The target is an ASCH domain-containing protein from Bacillales.

Target sequence: MRAVTIRQPWATLIALGEKRFETRSWATKHRGAIAIHAGKAVDKKACAHPAIKTILSKHGYSTPNDLPIGAVIATGVLMDCWQSFIQEAQVVLESAGRIKNITAFEESLGDYTEGRYAWELDQMNILQKPIPAKGYLSLWNWEESIEGN

Starting minibinder: NDDDDDDDDFYSEFARHFLRAAKRIIQRAIRNGGEISPSDKEFIKLLAASLDYRGFFTPEELALIESVRRQ

The two are predicted to dock like this:
């Protein structure tokens, strides 16, 4: 399965469906099944921010130490890859002639500088237990079935 | 050796993205005669409750933020 490594708390926010887009400087042609791998790094200042802390606490993540790291935490679907543009102070996402706006809250969860990409994620399934795994750069192949046996 | 990690700690990566989103709301409001949508007002109130934002905005923009806070 393809996997992407994401820093906490952003990986958990994606797994919860509270963050719908992962922003990157590069586009991908991958679509379909994707694993969300939480890296070892935790942005503790982001975790302490009232908006983020409220969401995390509501889902049982009371402190940054409650966040899983170094593990696959969810699977889902990469639906589309959008490119971001700024038009009259509005973030506008574009893919194959289709246009989408995002909320200010979603915008705050990533980097929507003009020309960057937003990977649309949906259908997240949170694993009952995180599966320890090494993370790699970009999209990488995760061998989930071999490690279970 | 003259790099200042403390300057980055003043505004974390998330705080910068949060402030930028709020800045865009306020800039749209200035273009639209001061009108701000209900969902954007909630975001501005969240900013005002959570961050030291004054250094990021002009006096005109701060007046709009303060107006939203009082609502």
């Amino acid at each position: 399965m393809r996997a992407v490594t994401i820093r906490q708390p952003w990986a958990t926010l994606i797994a919860l469906g509270e963050k719908r887009f992962e922003t990157r400087s590069w586009a991908t042609k991958h679509r379909g099944a994707i694993a969300i791998h939480a890296g070892k790094a935790v942005d503790k200042k982001a975790c302490a921010h009232p908006a983020i802390k409220t969401i995390l606490s509501k889902h049982g993540y009371s402190t940054p130490n409650d966040l899983p790291i170094g593990a696959v935490i969810a699977t889902g679907v990469l639906m589309d890859c959008w490119q971001s543009f700024i038009q009259e102070a509005q973030v506008v996402l574009e893919s194959a002639g289709r246009i989408k706006n995002i909320t200010a809250f979603e915008e705050s969860l990533g980097d929507y500088t003009e020309g960057r990409y937003a990977w649309e994620l949906d259908q997240m399934n949170i694993l009952q237990k995180p599966i320890p795994a090494k993370g790699y750069l970009s999209l990488w192949n995760w061998e989930e079935s071999i490690e279970g046996n | 050796n003259d790099d200042d990690d403390d300057d980055d700690d003043f505004y974390s990566e998330f705080a910068r993205h949060f402030l930028r989103a709020a800045k865009r709301i306020i800039q749209r409001a200035i273009r639209n005669g001061g009108e701000i949508s209900p969902s954007d007002k909630e975001f501005i109130k969240l900013l005002a409750a959570s961050l030291d934002y004054r250094g990021f905005f002009t006096p005109e923009e701060l007046a709009l933020i303060e107006s939203v806070r009082r609502q």

All structures and binding outcomes here were predicted from models of the interface, and none was measured.

The first round made p.Phe14Ile/p.Leu46Ile in the binder. Phe14, on helix 2, lay against the target's Trp10, Ala46, His49, Ile52 and Ser108, while Leu46, on helix 3, met its Ala51. The variant was predicted to perform on par with the starting design, which remained the working design. Ile14 no longer reached Ile52 or Ser108, and Ile46 only grazed Ala51. New contacts from the binder's Phe18 to the target's Ala51 and Phe105 may have compensated.

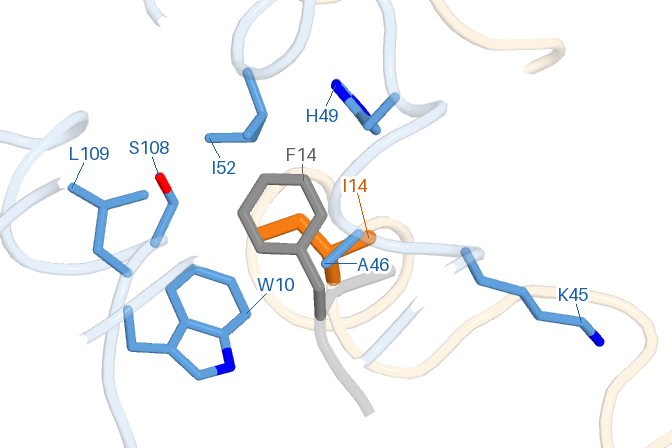
The p.Phe14Ile substitution near Trp10, His49 and Ile52, with the old side chain gray, the new one orange and target residues blue. Here and below, any dashes link polar atoms that lie close in one sampled model; the text follows the consensus of the predictions, so the two can differ.

In p.Phe10Ile/p.Arg28Leu, loop residue Phe10 had no steady target contact, whereas Arg28, on helix 2, lay against and hydrogen-bonded to the target's Gln90 and Ala89, the latter through its backbone. Predicted binding was far weaker than that of the working design. The variant could not be placed reliably. Leucine cannot make arginine's side-chain hydrogen bonds, a plausible cause, though the substitutions were not separated.

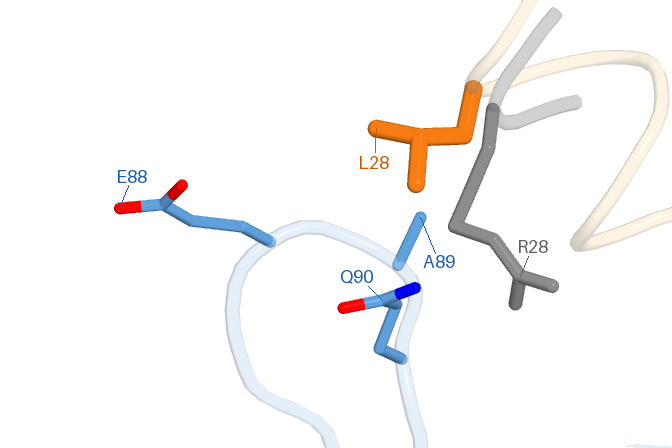
The p.Arg28Leu substitution beside the target's Glu88, Ala89 and Gln90.

Next, p.Arg28Tyr/p.Leu51Ser replaced the same arginine and a loop leucine with no persistent target contact. The change was predicted to hurt binding. Ser51 hydrogen-bonded to the target's His49, but Tyr28 merely brushed its Glu88, which also lost contact with the binder's Arg31. The rigid ring probably could not reproduce arginine's hold on this loop.

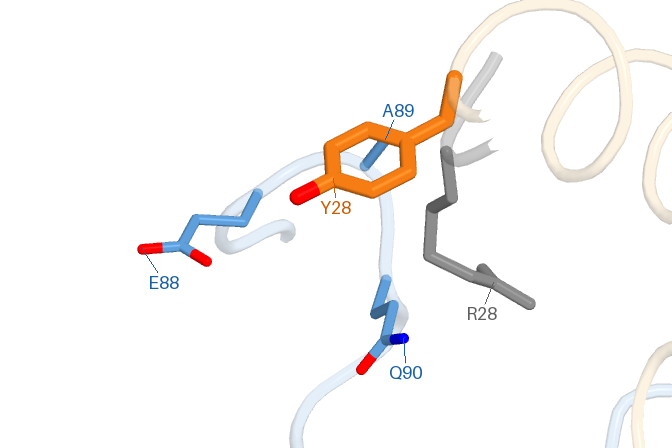
The p.Arg28Tyr substitution beside the target's Glu88, Ala89 and Gln90.

In p.Gln27Leu/p.Ser50Thr, the original Gln27 on helix 2 grazed the target's Ala89, while Ser50 on helix 3 met its His49 and Pro50, hydrogen-bonding to the histidine. Interaction was predicted to be favored, and this variant became the working design. Leu27 still only grazed Ala89, and Thr50 kept both neighbors, without the hydrogen bond in this model. Threonine's extra methyl or leucine's helix preference may have helped, but the contacts did not explain the gain.

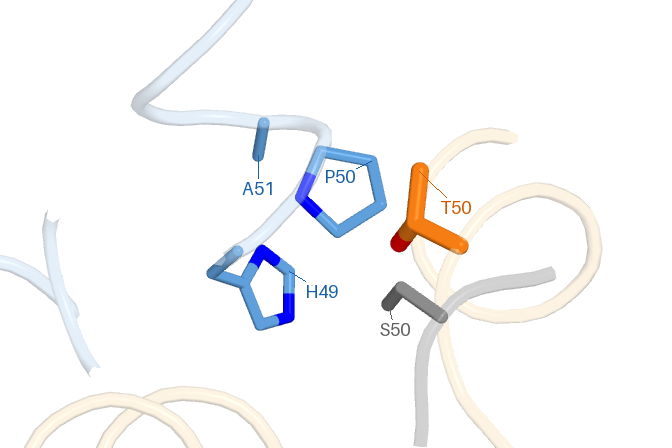
The p.Ser50Thr substitution beside the target's His49, Pro50 and Ala51.

The p.Ile25Val/p.Arg31Ala pair shortened two helix 2 residues: Ile25 rested on the target's Ala104, and Arg31 lay along its Glu88, hydrogen-bonding to the backbone. Predicted affinity was neither gained nor lost, and the working design stood. Val25 scarcely reached Ala104 and Ala31 had no steady partner. The binder's Arg20 also lost a salt bridge to the target's Asp111, and its Arg24 lost contact with Val91. These interactions apparently contributed little.

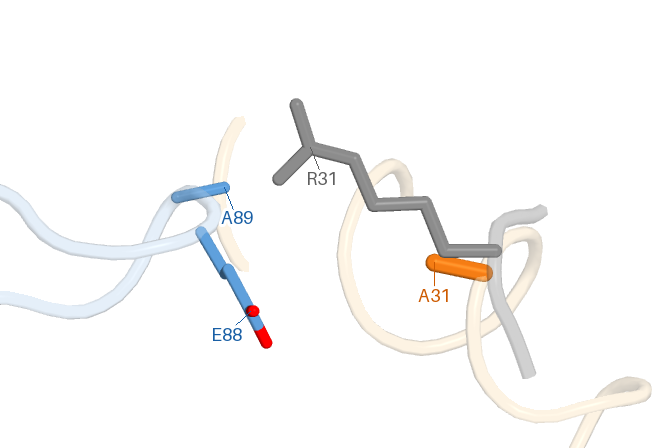
The p.Arg31Ala substitution near the target's Glu88 and Ala89.

With p.Leu27Ile/p.Asp40Glu, both old residues were marginal, Leu27 brushing the target's Ala89 and Asp40, on helix 3, its Ala104. Against the target, the variant was predicted to perform far worse than the working design. Ile27 still skimmed Ala89 and Glu40 made no steady contact. Despite some new contacts elsewhere, the binder's Arg28 lost Ala89, backbone hydrogen bond included, and its Arg20 lost the bridge to Asp111. These conservative substitutions may have acted indirectly, by unsettling Arg28.

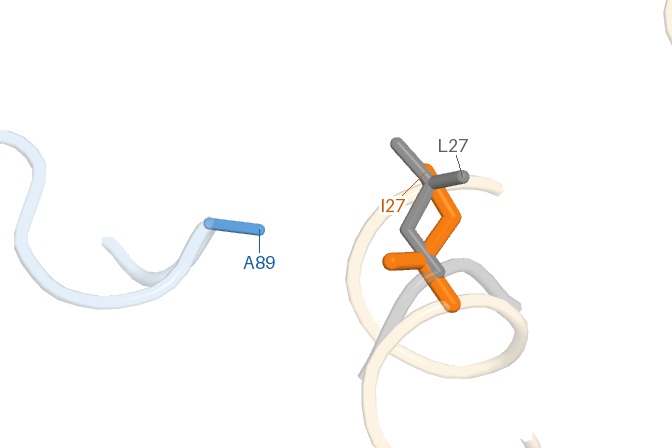
The p.Leu27Ile substitution beside the target's Ala89.

The p.Ala15Leu/p.His17Val round altered helix 2 at Ala15, which had no regular target partner, and His17, which met the target's Ser108, Gly110 and Asp111 and hydrogen-bonded to the Gly110 backbone. Modeled binding was much weaker than the working design's, and no dependable pose emerged. Valine cannot supply that hydrogen bond, although the bulkier Leu15 might also have disturbed the binder's fold.

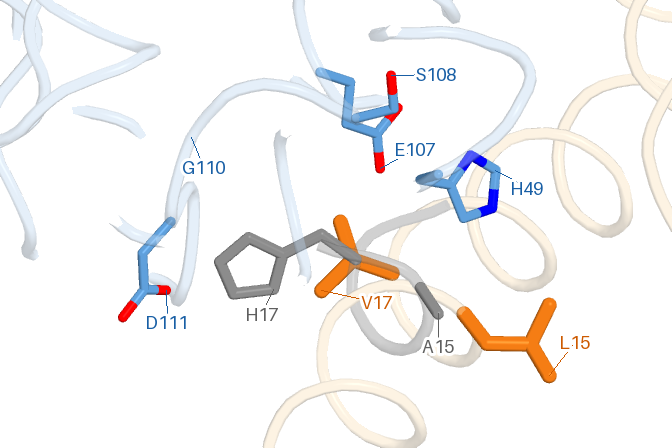
The p.His17Val and p.Ala15Leu substitutions, with the target's His49, Ser108, Gly110 and Asp111.

In p.Ile26Val/p.Arg31Ala, Ile26 on helix 2 had no steady target contact, and Arg31 was the partner of the target's Glu88. The change was predicted to be neutral for binding and was not kept. Neither new residue engaged the target, again suggesting that Arg31 was dispensable.

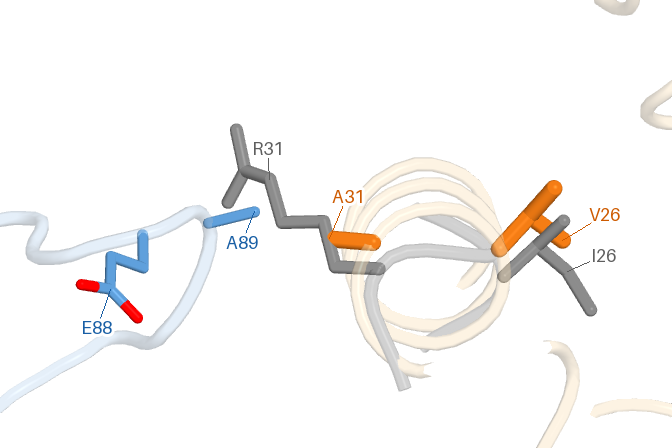
The p.Arg31Ala and p.Ile26Val substitutions, with the target's Glu88 and Ala89.

Then p.Phe18Leu/p.Arg28Ile replaced Phe18, which sat on helix 2 against the target's His49 and Ser108, and Arg28, which held its Ala89 and Gln90. Interaction was predicted to be strongly disfavored relative to the working design. The model gave no trustworthy placement. Losing the aromatic face, the arginine's hydrogen bonds or both could have been responsible.

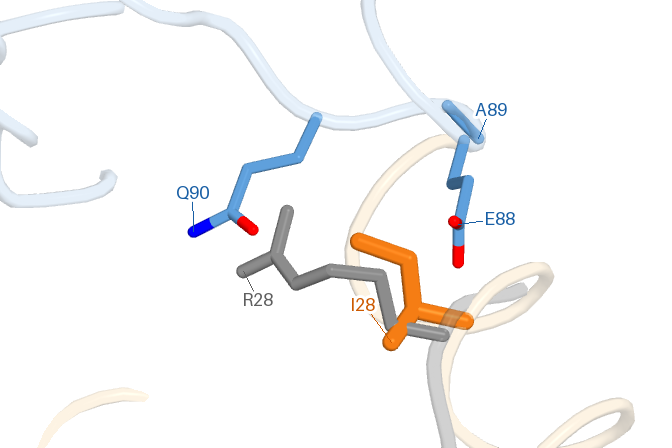
The p.Arg28Ile substitution beside the target's Glu88, Ala89 and Gln90.

The p.Leu27Phe/p.Arg31Tyr pair put rings where Leu27 had skimmed the target's Ala89 and Arg31 had met its Glu88. Computed affinity neither rose nor fell, leaving the working design in place. Phe27 settled onto Ala89, but Tyr31 found no steady partner and the binder's Arg24 lost the target's Val91. Extra bulk at this edge seemed to offer no net benefit.

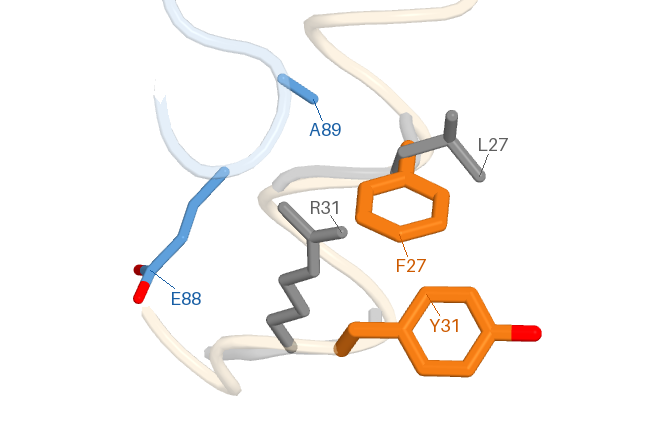
The p.Arg31Tyr and p.Leu27Phe substitutions near the target's Glu88 and Ala89.

With p.Leu27Ala/p.Arg31Ser, those same neighbors of the target's Ala89 and Glu88 were made small. The variant was predicted to perform about as well as the working design, which was retained. Ala27 still grazed Ala89, Ser31 made no lasting contact, and the binder's Arg24 and Leu51 lost the target's Val91 and His49, respectively. Such tolerance suggested that leucine's bulk at position 27 mattered little.

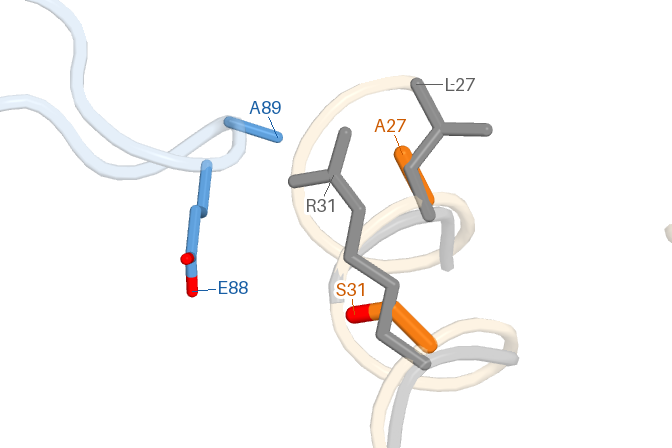
The p.Arg31Ser and p.Leu27Ala substitutions near the target's Glu88 and Ala89.

In p.Phe18Tyr/p.Arg24His, Phe18 had rested on the target's His49 and Ser108, while Arg24, also on helix 2, met its Ala89 and Val91 and formed a salt bridge with Glu107. Predicted binding was stronger, and the variant became the working design. Tyr18 kept the ring's contacts, while His24 retained Ala89 and hydrogen-bonded to Glu107. The pose shifted, bringing the binder's Leu27 onto Ala89, its Leu46 onto His49 and its Arg31 into a salt bridge with Glu88. The shorter histidine may have allowed a closer fit, but neither substitution could be credited alone.

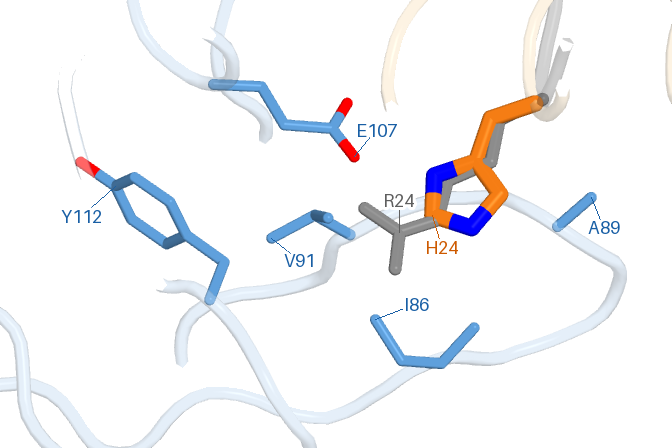
The p.Arg24His substitution among the target's Ile86, Ala89, Val91, Glu107 and Tyr112.

The p.Phe10Gly/p.His17Asn round replaced the unengaged Phe10 and His17, the partner of the target's Ser108, Gly110 and Asp111. The change was predicted to be neutral, so the working design stayed. Gly10 brushed the target's Asp43. Asn17 lost Asp111 but kept the other contacts and the Gly110 backbone hydrogen bond, which its amide could supply and valine could not.

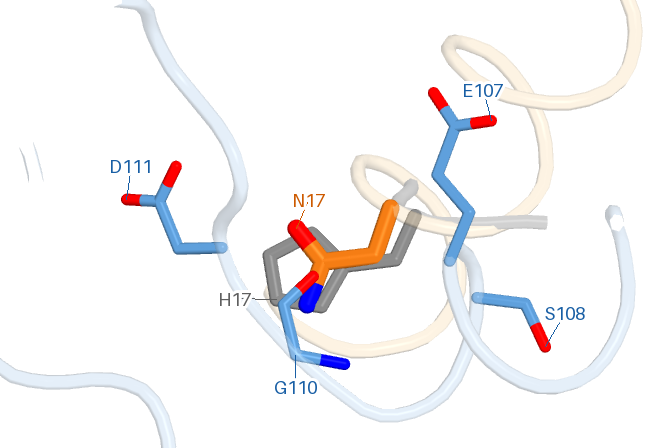
The p.His17Asn substitution beside the target's Ser108, Gly110 and Asp111.

In p.His17Asn/p.Pro59Ala, that histidine at the target's Gly110 loop was changed along with Pro59, a helix 4 residue without steady target contact. Interaction was predicted to be essentially unaffected, and the variant was not adopted. Ala59 remained unengaged and Asn17 behaved as before, supporting the idea that the hydrogen bond mattered more than the ring.

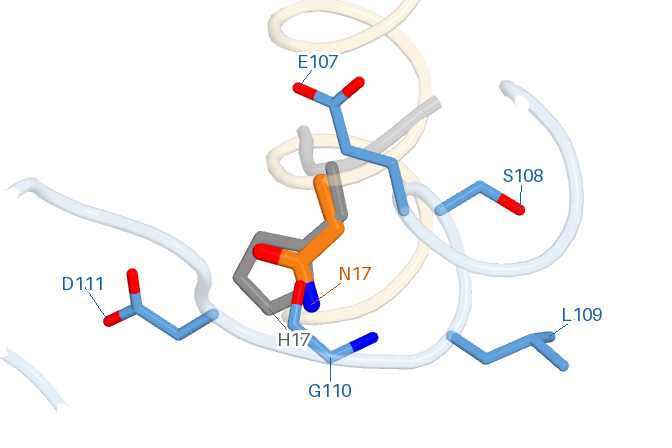
The p.His17Asn substitution with the target's Glu107 through Asp111.

The p.Phe14Leu/p.Arg28Tyr pair changed Phe14, in the target's patch around Trp10 and Ile52, and Arg28, which now met its Gln90 and Ala89 and hydrogen-bonded to the Ala89 backbone. Much predicted affinity was lost relative to the working design. No reliable pose was found. Tyr28 had already accompanied a smaller loss, so Leu14 may have compounded it, though the background differed.

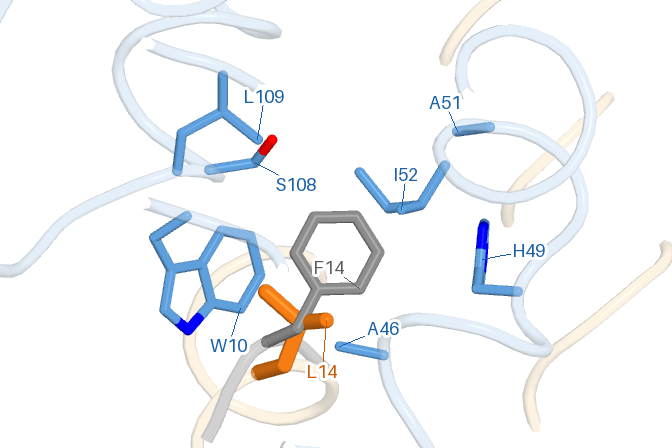
The p.Phe14Leu substitution, laid onto the earlier design's pose, near the target's Trp10, His49 and Ile52.

In p.Phe14Val/p.Leu51Val, Phe14 occupied that same patch and Leu51 grazed the target's His49. The variant was predicted to perform far worse than the working design. Val14 kept the target's Trp10, Ala46, His49 and Ile52 but lost Ser108, and Val51 still brushed His49. That histidine lost its contact with the binder's Leu46 and a hydrogen bond from Thr50. Since Ile14 had been tolerated with fewer partners, valine's smaller volume or a disturbance of helix 3 seemed likelier causes than losing Ser108.

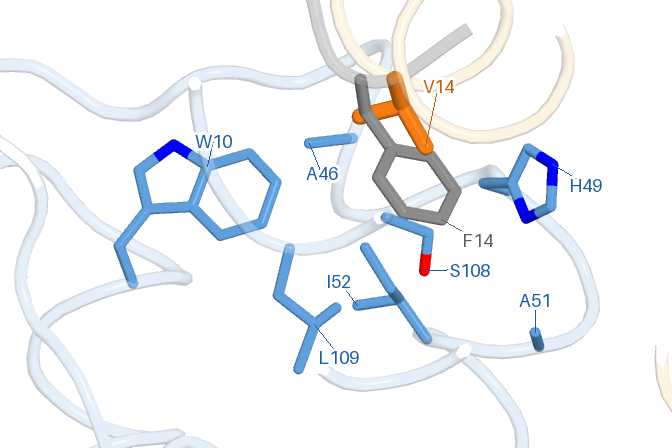
The p.Phe14Val substitution among the target's Trp10, Ala46, His49, Ile52 and Ser108.

The best design overall carried p.Phe18Tyr/p.Arg24His/p.Gln27Leu/p.Ser50Thr, with a confidently modeled interface and better predicted binding than the start.

Final sequence: NDDDDDDDDFYSEFARHYLRAAKHIILRAIRNGGEISPSDKEFIKLLAATLDYRGFFTPEELALIESVRRQ

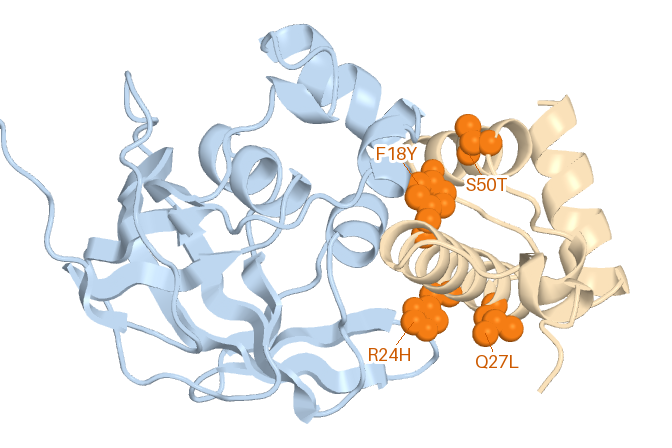
The final complex, with the target pale blue, the binder pale orange and side chains differing from the start as orange spheres.

Although substitutions always came in pairs, the predictions favored a recognizable interface built on binder helices 2 and 3. Position 14 suited a large hydrophobe against the target's Trp10 and Ile52, with isoleucine tolerated once, and position 18 suited an aromatic ring against its His49 and Ser108. The binder's Phe43, never varied, covered the target's Ala104, Phe105 and Ser108, while Leu46 and Thr50 met its His49 region.

The favored polar residues on the binder were histidine or asparagine at 17 for the target's Gly110 backbone, histidine at 24 (alongside Tyr18) for its Glu107, and arginine at 28 for its Ala89 backbone. Binder position 31 was permissive, as was 27 apart from the Ile27/Glu40 pair. The predictions argued against that pair, against leucine or valine at 14, and against nonpolar or aromatic replacements for the hydrogen-bonding side chains at 17 and 28.